The surface this nanobody covers on Protein RADIALIS-like 4, from flowering plants, is mostly helical, with loop residues at its edges. It mixes acidic and basic side chains with hydrophobic ones such as leucine and isoleucine.

The target sequence: MASSSMSTSSWTAREDKQFEMALAKFDKDTPDRWQKIARAVGGKSTEEVKRHYELLLRDVNDIESGRYPQPRYRNTN

The starting nanobody (VHH): QVQLVESGGGLVQAGGSLRLSCAASGFTSSNYFAHWYRQAPGKEREWVAAISPAGYITHYADSVKGRFTISRDNAKNTVYLQMNSLKPEDTAVYYCNVREILPDGSLRPYWGQGTQVTVSS

The two are predicted to dock like this:
């Protein structure tokens, strides 16, 4: 959570929709990937979209036993 | 009180199709990751599919990729698993799992009771 003059830790349904659509569309690991995603979401910084992506990765990691060449949904337990 | 209820299981011949539903009640929003797991007799529970809160990002286990499709209808708080080209090895109890995203960013899991899918050859 940011401790600056404004905290924007929550995401609206609209923002989540835009984030997920943009993440699927901009699926290459290019230098401008996160800037493109942030622009598509609107109202979120590059850092905020990266942090939101980390939540997706945490869900994957909780399913998988920590394997990371790419996010994977296979879990041996 | 949060509750997950799976339905749509049954007996089907190999090559057939089934559609599973997971009705999620007691949630104040659709802000949750959803998953399907399955457990065959004598085997460990295995992850099958995952879907993001808005429904646009999906992932599948290699064993079901191309045959199964996870989806969700957030107006109904319901998660689906469309299973096509079913094989006897898909026989299992299928469980719905929801990971609710809490305001502090933590994930709280919930599990359904499961629905039986039996695929005969």
């Amino acid at each position: 959570m940011a401790s600056s003059s404004m905290s924007t830790s929550s995401w609206t349904a609209r923002e989540d929709k835009q984030f997920e659509m943009a993440l699927a569309k901009f699926d290459k690991d290019t230098p401008d990937r996160w800037q493109k995603i942030a622009r598509a979401v609107g109202g979120k910084s590059t850092e905020e979209v990266k942090r939101h992506y980390e939540l997706l990765l945490r869900d994957v990691n909780d399913i998988e036993s920590g394997r990371y060449p790419q996010p994977r949904y296979r879990n041996t337990n | 009180q949060v509750q997950l209820v799976e339905s749509g299981g049954g007996l089907v011949q190999a090559g057939g199709s089934l559609r599973l539903s997971c009705a999620a009640s007691g949630f104040t929003s659709s802000n949750y990751f959803a998953h399907w797991y399955r457990q065959a007799p004598g085997k460990e529970r295995e992850w099958v599919a995952a879907i993001s809160p808005a429904g646009y990002i999906t992932h599948y286990a290699d064993s079901v990729k191309g045959r199964f499709t996870i989806s969700r209808d957030n107006a109904k708080n319901t998660v689906y698993l469309q299973m096509n080209s079913l094989k006897p090895e898909d026989t299992a109890v299928y469980y719905c799992n929801v990971r609710e995203i809490l305001p502090d960013g933590s994930l709280r899991p919930y599990w359904g009771q499961g629905t039986q899918v039996t695929v005969s050859s």

All structures here are computed, and every verdict on binding rests on a prediction of the interface, with nothing measured. Residues are numbered sequentially along each chain, not by an antibody scheme. Each trial makes one substitution in the working design, the best nanobody so far, and is compared with it.

## Trial 1: F33N

What happens when a phenylalanine in CDR1 becomes a small, polar asparagine? With F33N, the nanobody is predicted to bind more weakly.

The F33 ring lies against the target's L55, L56 and D59. The variant yields no reliable pose, so its new contacts are unknown. Asparagine probably cannot cover the leucines as a broad, nonpolar ring does. The working design keeps F33.

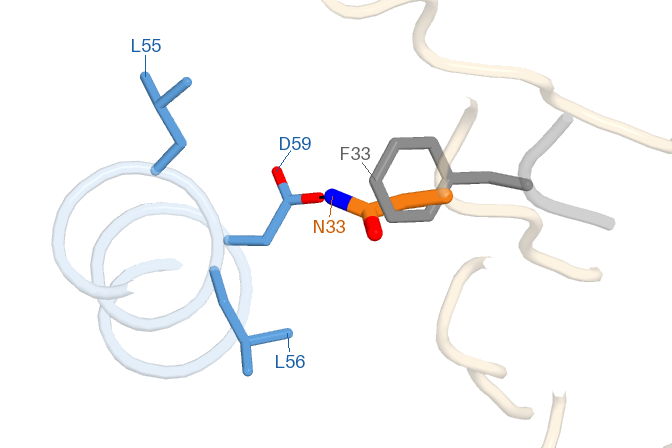
F33N beside the target's L55, L56 and D59, with the old side chain in gray, the new one in orange and target residues in blue. Here and below, any dashes link polar atoms that lie close in one sampled model; a bond that most other predictions lack is treated as absent in the text.

## Trial 2: G105D

How does CDR3 respond to an aspartate in place of a glycine? G105D is predicted to bind more tightly, and it becomes the working design.

G105 hydrogen bonds through its backbone to the target's R58. D105 keeps that bond and adds contact with the target's L55, while the pose shifts. No salt bridge appears, so the gain may come from the extra packing or the adjusted fit more than from the charge.

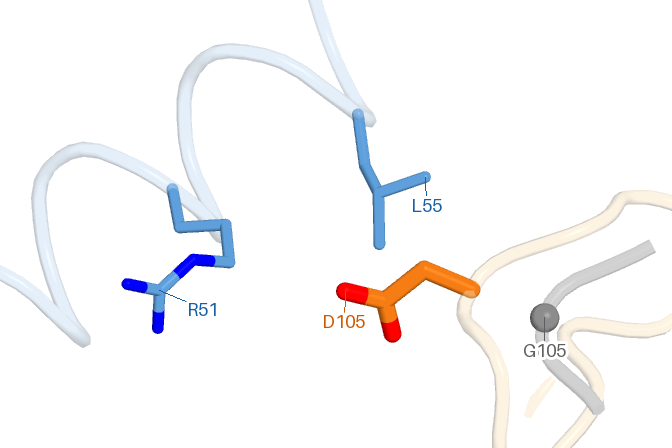
G105D with the target's R51 and L55.

## Trial 3: R99W

Can tryptophan stand in for an arginine in CDR3? Predicted binding is far weaker with R99W.

R99 forms salt bridges with the target's D59 and D62, and also rests against D62. The tryptophan variant cannot be placed with confidence. A neutral ring has no charge to offer these neighboring acids, which is the likely cause. R99 stays.

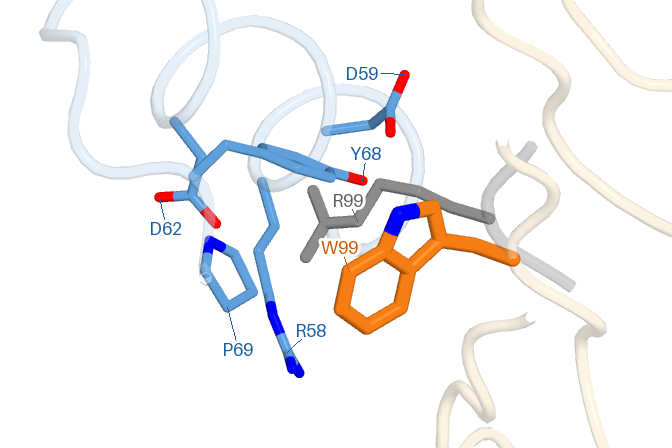
R99W with the target's R58, D59, D62, Y68 and P69.

## Trial 4: L107E

What does a glutamate do in place of a CDR3 leucine? The L107E variant is predicted to bind much more weakly.

In the working design, L107 leans on the target's R58. An acid might look like a natural partner for arginine, but no dependable pose emerges. The position seems to benefit from nonpolar packing, which the long stem of an arginine can support. The leucine is retained.

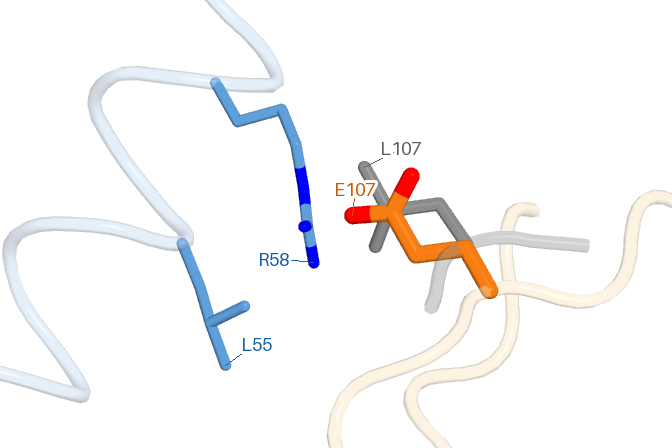
L107E near the target's L55 and R58.

## Trial 5: R99L

How does leucine fare at position 99? R99L is predicted to bind more weakly than the working design.

The salt bridges to the target's D59 and D62 disappear and the pose shifts. L99 and the nanobody's W111 now touch the target's P69, while D105 loses its backbone hydrogen bond to R58. The new hydrophobic contacts apparently do not make up for the lost polar ones. Both replacements remove the positive charge, which argues for keeping R99.

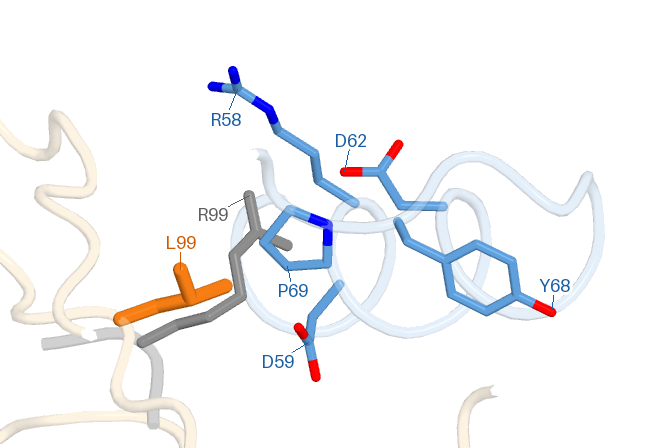
R99L with the target's R58, D59, D62, Y68 and P69.

## Trial 6: I57L

Does it matter where a side chain branches at position 57 of CDR2? I57L leaves predicted binding about the same.

I57 sits against the target's E20 and L23. In a shifted pose, L57 still meets E20 but exchanges L23 for A24. Trading one nonpolar neighbor for another looks like an even swap, and the working design continues with isoleucine.

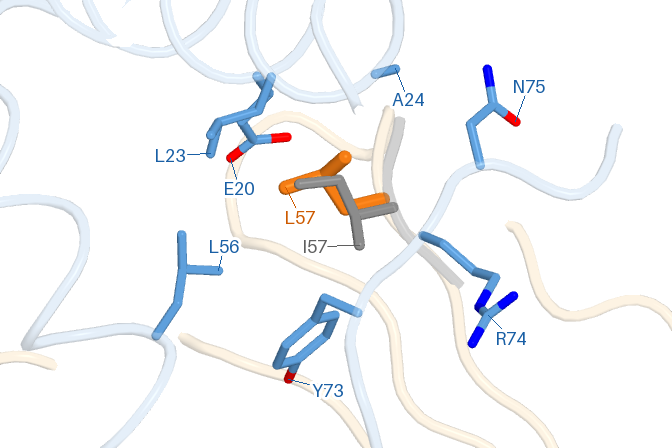
I57L among target residues including E20, L23, A24 and L56.

## Trial 7: Y56S

What follows when a CDR2 tyrosine shrinks to serine? The nanobody is predicted to bind more tightly with Y56S, which is carried forward.

Y56 spreads across the target's K17, E20 and M21, and its backbone hydrogen bonds to E20. S56 gives up the ring's contacts, keeps the backbone bond and adds a hydrogen bond from its hydroxyl to E20. Elsewhere, the nanobody's N31 reaches the target's W11, and its P53 meets D16. A small hydrogen bond donor suits a carboxylate, and removing the ring may also let the loop settle closer.

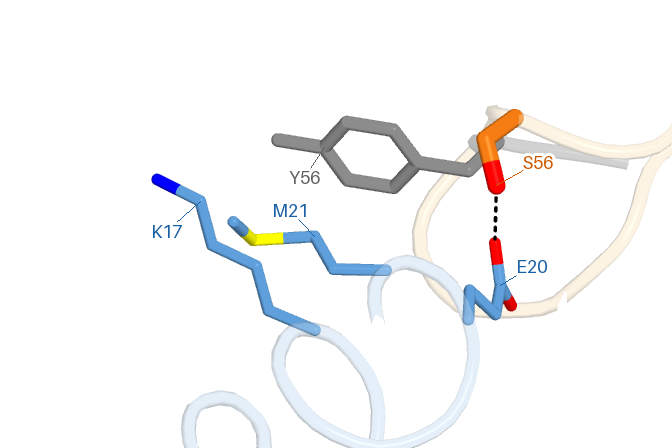
Y56S with the target's K17, E20 and M21.

## Trial 8: A54G

What is a single methyl group worth at position 54 of CDR2? A54G brings tighter predicted binding and joins the working design.

A54 touches the target's D16, K17 and E20. Glycine drops that packing but preserves the backbone hydrogen bond to E20, and the nanobody's S56 now nestles against E20 too. One reading is that space is tight here, and that even a methyl hinders the loop's approach to the helix. Glycine's greater backbone freedom could also help.

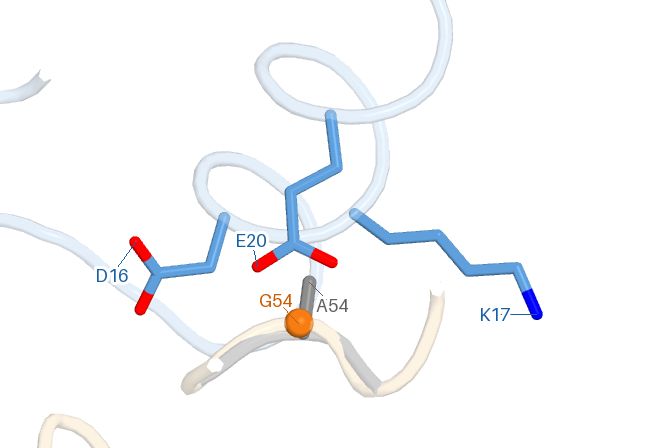
A54G with the target's D16, K17 and E20, the old binder laid onto the new pose.

## Trial 9: S106D

What changes if a CDR3 serine becomes aspartate? The predicted strength of binding is essentially unchanged by S106D.

S106 only grazes the target's R58. D106 forms a salt bridge with it, and the nanobody's L107 gains contact with L55. The contacts alone do not explain why this brings no benefit, though the cost of stripping water from charged groups can cancel their attraction. The working design keeps serine.

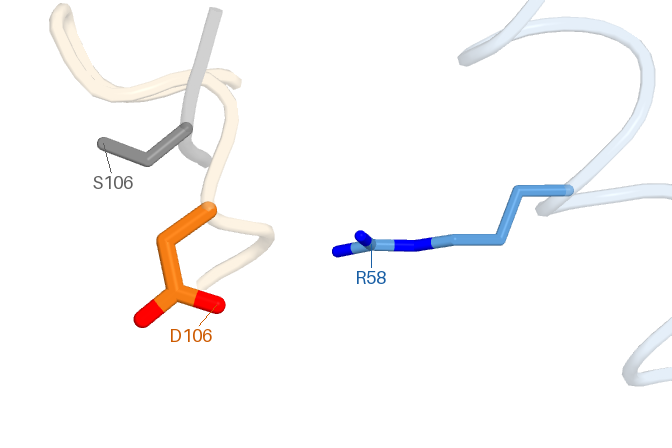
S106D next to the target's R58.

## Trial 10: H35N

Can asparagine do the job of a CDR1 histidine? H35N is predicted to bind far more weakly.

H35 hydrogen bonds to the target's D59 and presses against I63. N35 loses the bond and only brushes I63. The pose shifts, bringing the nanobody's I57 onto the target's L56 and taking L107 off R58. Although asparagine can donate hydrogen bonds, it seems to lack the reach and flat ring that let histidine serve both neighbors. H35 remains.

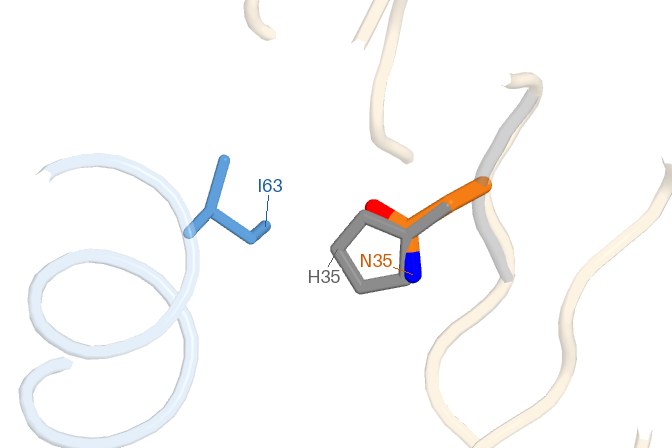
H35N with the target's I63, the old binder laid onto the new pose.

## Trial 11: S52E

How does glutamate compare with serine at position 52 of CDR2? Much weaker binding is predicted for S52E.

S52 hydrogen bonds to the target's E20. In a shifted pose, E52 loses that bond, touches the target's L56 and comes close to D16, another negative charge. Replacing a short donor with a longer side chain probably disrupts the fit around E20, and repulsion may add to the cost. The substitution is dropped.

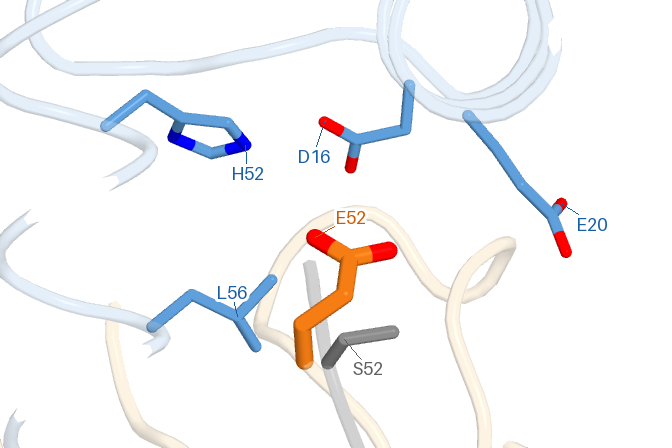
S52E with the target's D16, E20, H52 and L56.

## Trial 12: S52K

What about a positive charge at the same position? S52K is also predicted to bind far more weakly.

K52 forms a salt bridge with the target's D59, lies along L56 and hydrogen bonds to that leucine's backbone. The nanobody's I57 gains a backbone hydrogen bond to E20, but the serine's bond to E20 is gone. Since either charge fares badly, side chain length and that missing bond are the likelier explanation. Serine stays.

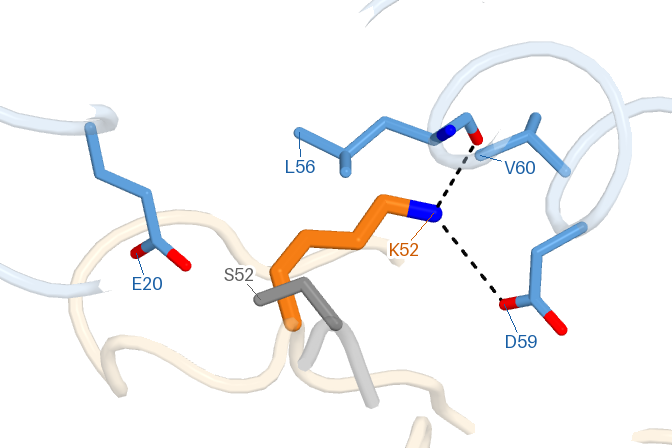
S52K with the target's E20, L56, D59 and V60.

## Trial 13: I101L

Are isoleucine and leucine interchangeable at position 101 of CDR3? With I101L, the design is predicted to bind much more weakly.

Both side chains contact the target's L55. The variant even adds contacts, between the nanobody's W47 and the target's Y68, and through a hydrogen bond from S56 to the target's K17. These observations do not account for the drop. Isoleucine's branch near the backbone might help shape the loop, but that is conjecture. I101 is kept.

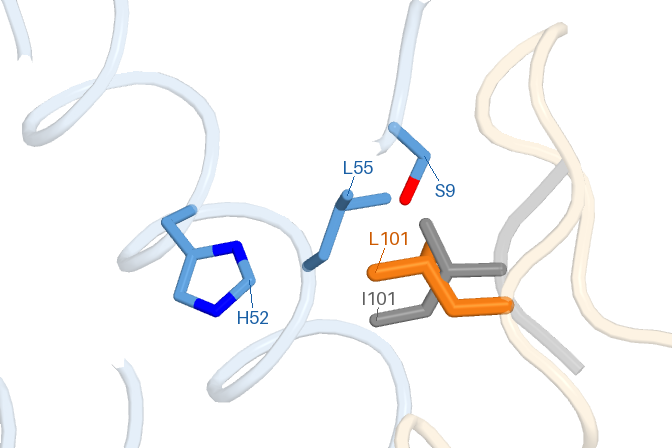
I101L with the target's S9, H52 and L55.

## Trial 14: G54F

What does an aromatic ring do at position 54? Predicted binding falls sharply with G54F.

G54 offers the target's E20 a backbone hydrogen bond, and the phenylalanine variant has no trustworthy pose to compare with it. Given that glycine is favored even over alanine, the ring plausibly crowds the helix carrying D16, K17 and E20. The working design holds on to glycine.

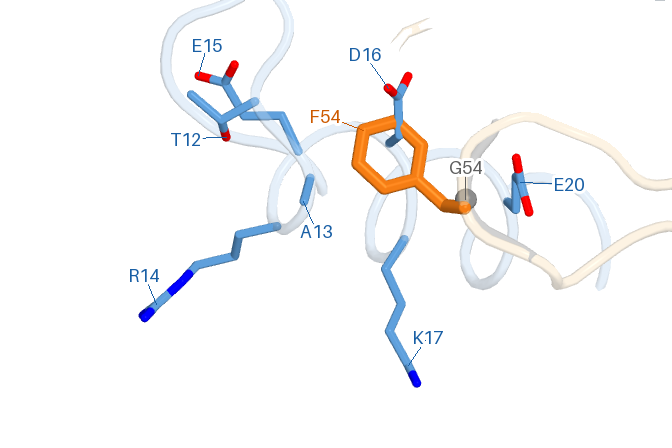
G54F near target residues including A13, D16, K17 and E20, the variant laid onto the earlier design's pose.

## Trial 15: G54H

Does a smaller, polar ring behave differently there? G54H, too, is predicted to bind far more weakly.

Again the pose is too uncertain to show whether the backbone bond to the target's E20 survives. Histidine could in principle hydrogen bond with nearby acids, so the shared outcome points to size or backbone geometry more than polarity. G54 stays.

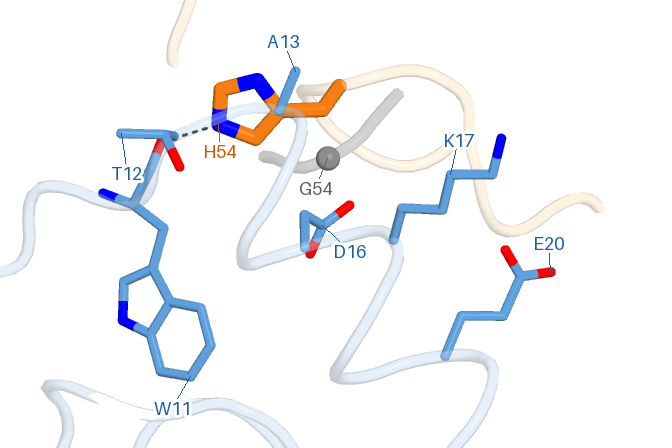
G54H near target residues including W11, D16, K17 and E20.

## Trial 16: S52Y

Can tyrosine, which also carries a hydroxyl, replace serine at position 52? The prediction for S52Y is much weaker binding.

Y52 lies against the target's E20, L56 and V60 but does not make the serine's hydrogen bond. The nanobody's I57 gains a backbone bond to E20, while its H59 loses contact with V60. Every larger residue tried here forfeits the side chain bond to E20, suggesting that the hydroxyl must sit close to the backbone. S52 is retained.

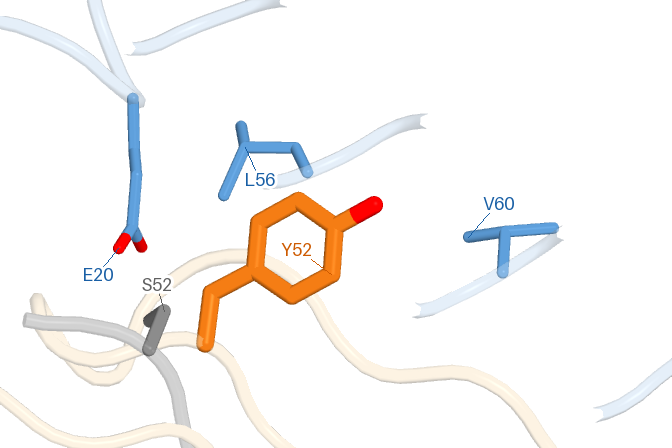
S52Y with the target's E20, L56 and V60.

## What this target wants

The best design carries A54G/Y56S/G105D. It is predicted to bind far more tightly than the starting nanobody, with moderate confidence in the modelled interface.

Its sequence: QVQLVESGGGLVQAGGSLRLSCAASGFTSSNYFAHWYRQAPGKEREWVAAISPGGSITHYADSVKGRFTISRDNAKNTVYLQMNSLKPEDTAVYYCNVREILPDDSLRPYWGQGTQVTVSS

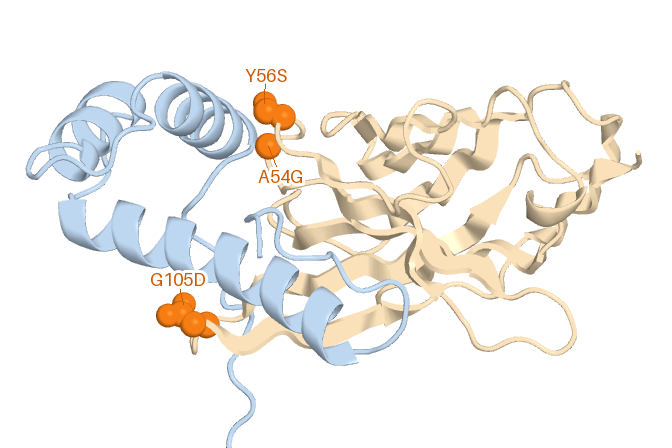
The whole final complex, with the target in pale blue, the binder in pale orange and the side chains that differ from the start as orange spheres.

Around the target's E20, the predictions favor a compact CDR2. S52 supplies a side chain hydrogen bond, while G54, G55 and S56 bond through their backbones. Position 52 does best with serine, 54 with glycine and 56 with serine over tyrosine, whereas 57 accepts isoleucine or leucine.

At the target's D59 and D62, they favor the positive charge of R99, along with H35, which bonds to D59 and shares I63 with the framework's W47. Along the target's L55, L56 and R58, they favor nonpolar packing from F33, I101 and L107, plus aspartate over glycine at 105.

The changes to avoid, by these predictions, are bulk at 52 or 54, hydrophobic replacements for R99, asparagine at 33 or 35, glutamate at 107 and even leucine at 101. A new salt bridge is not enough to improve predicted binding: it makes no real difference at 106, and at 52 it fails to make up for what is lost with the serine.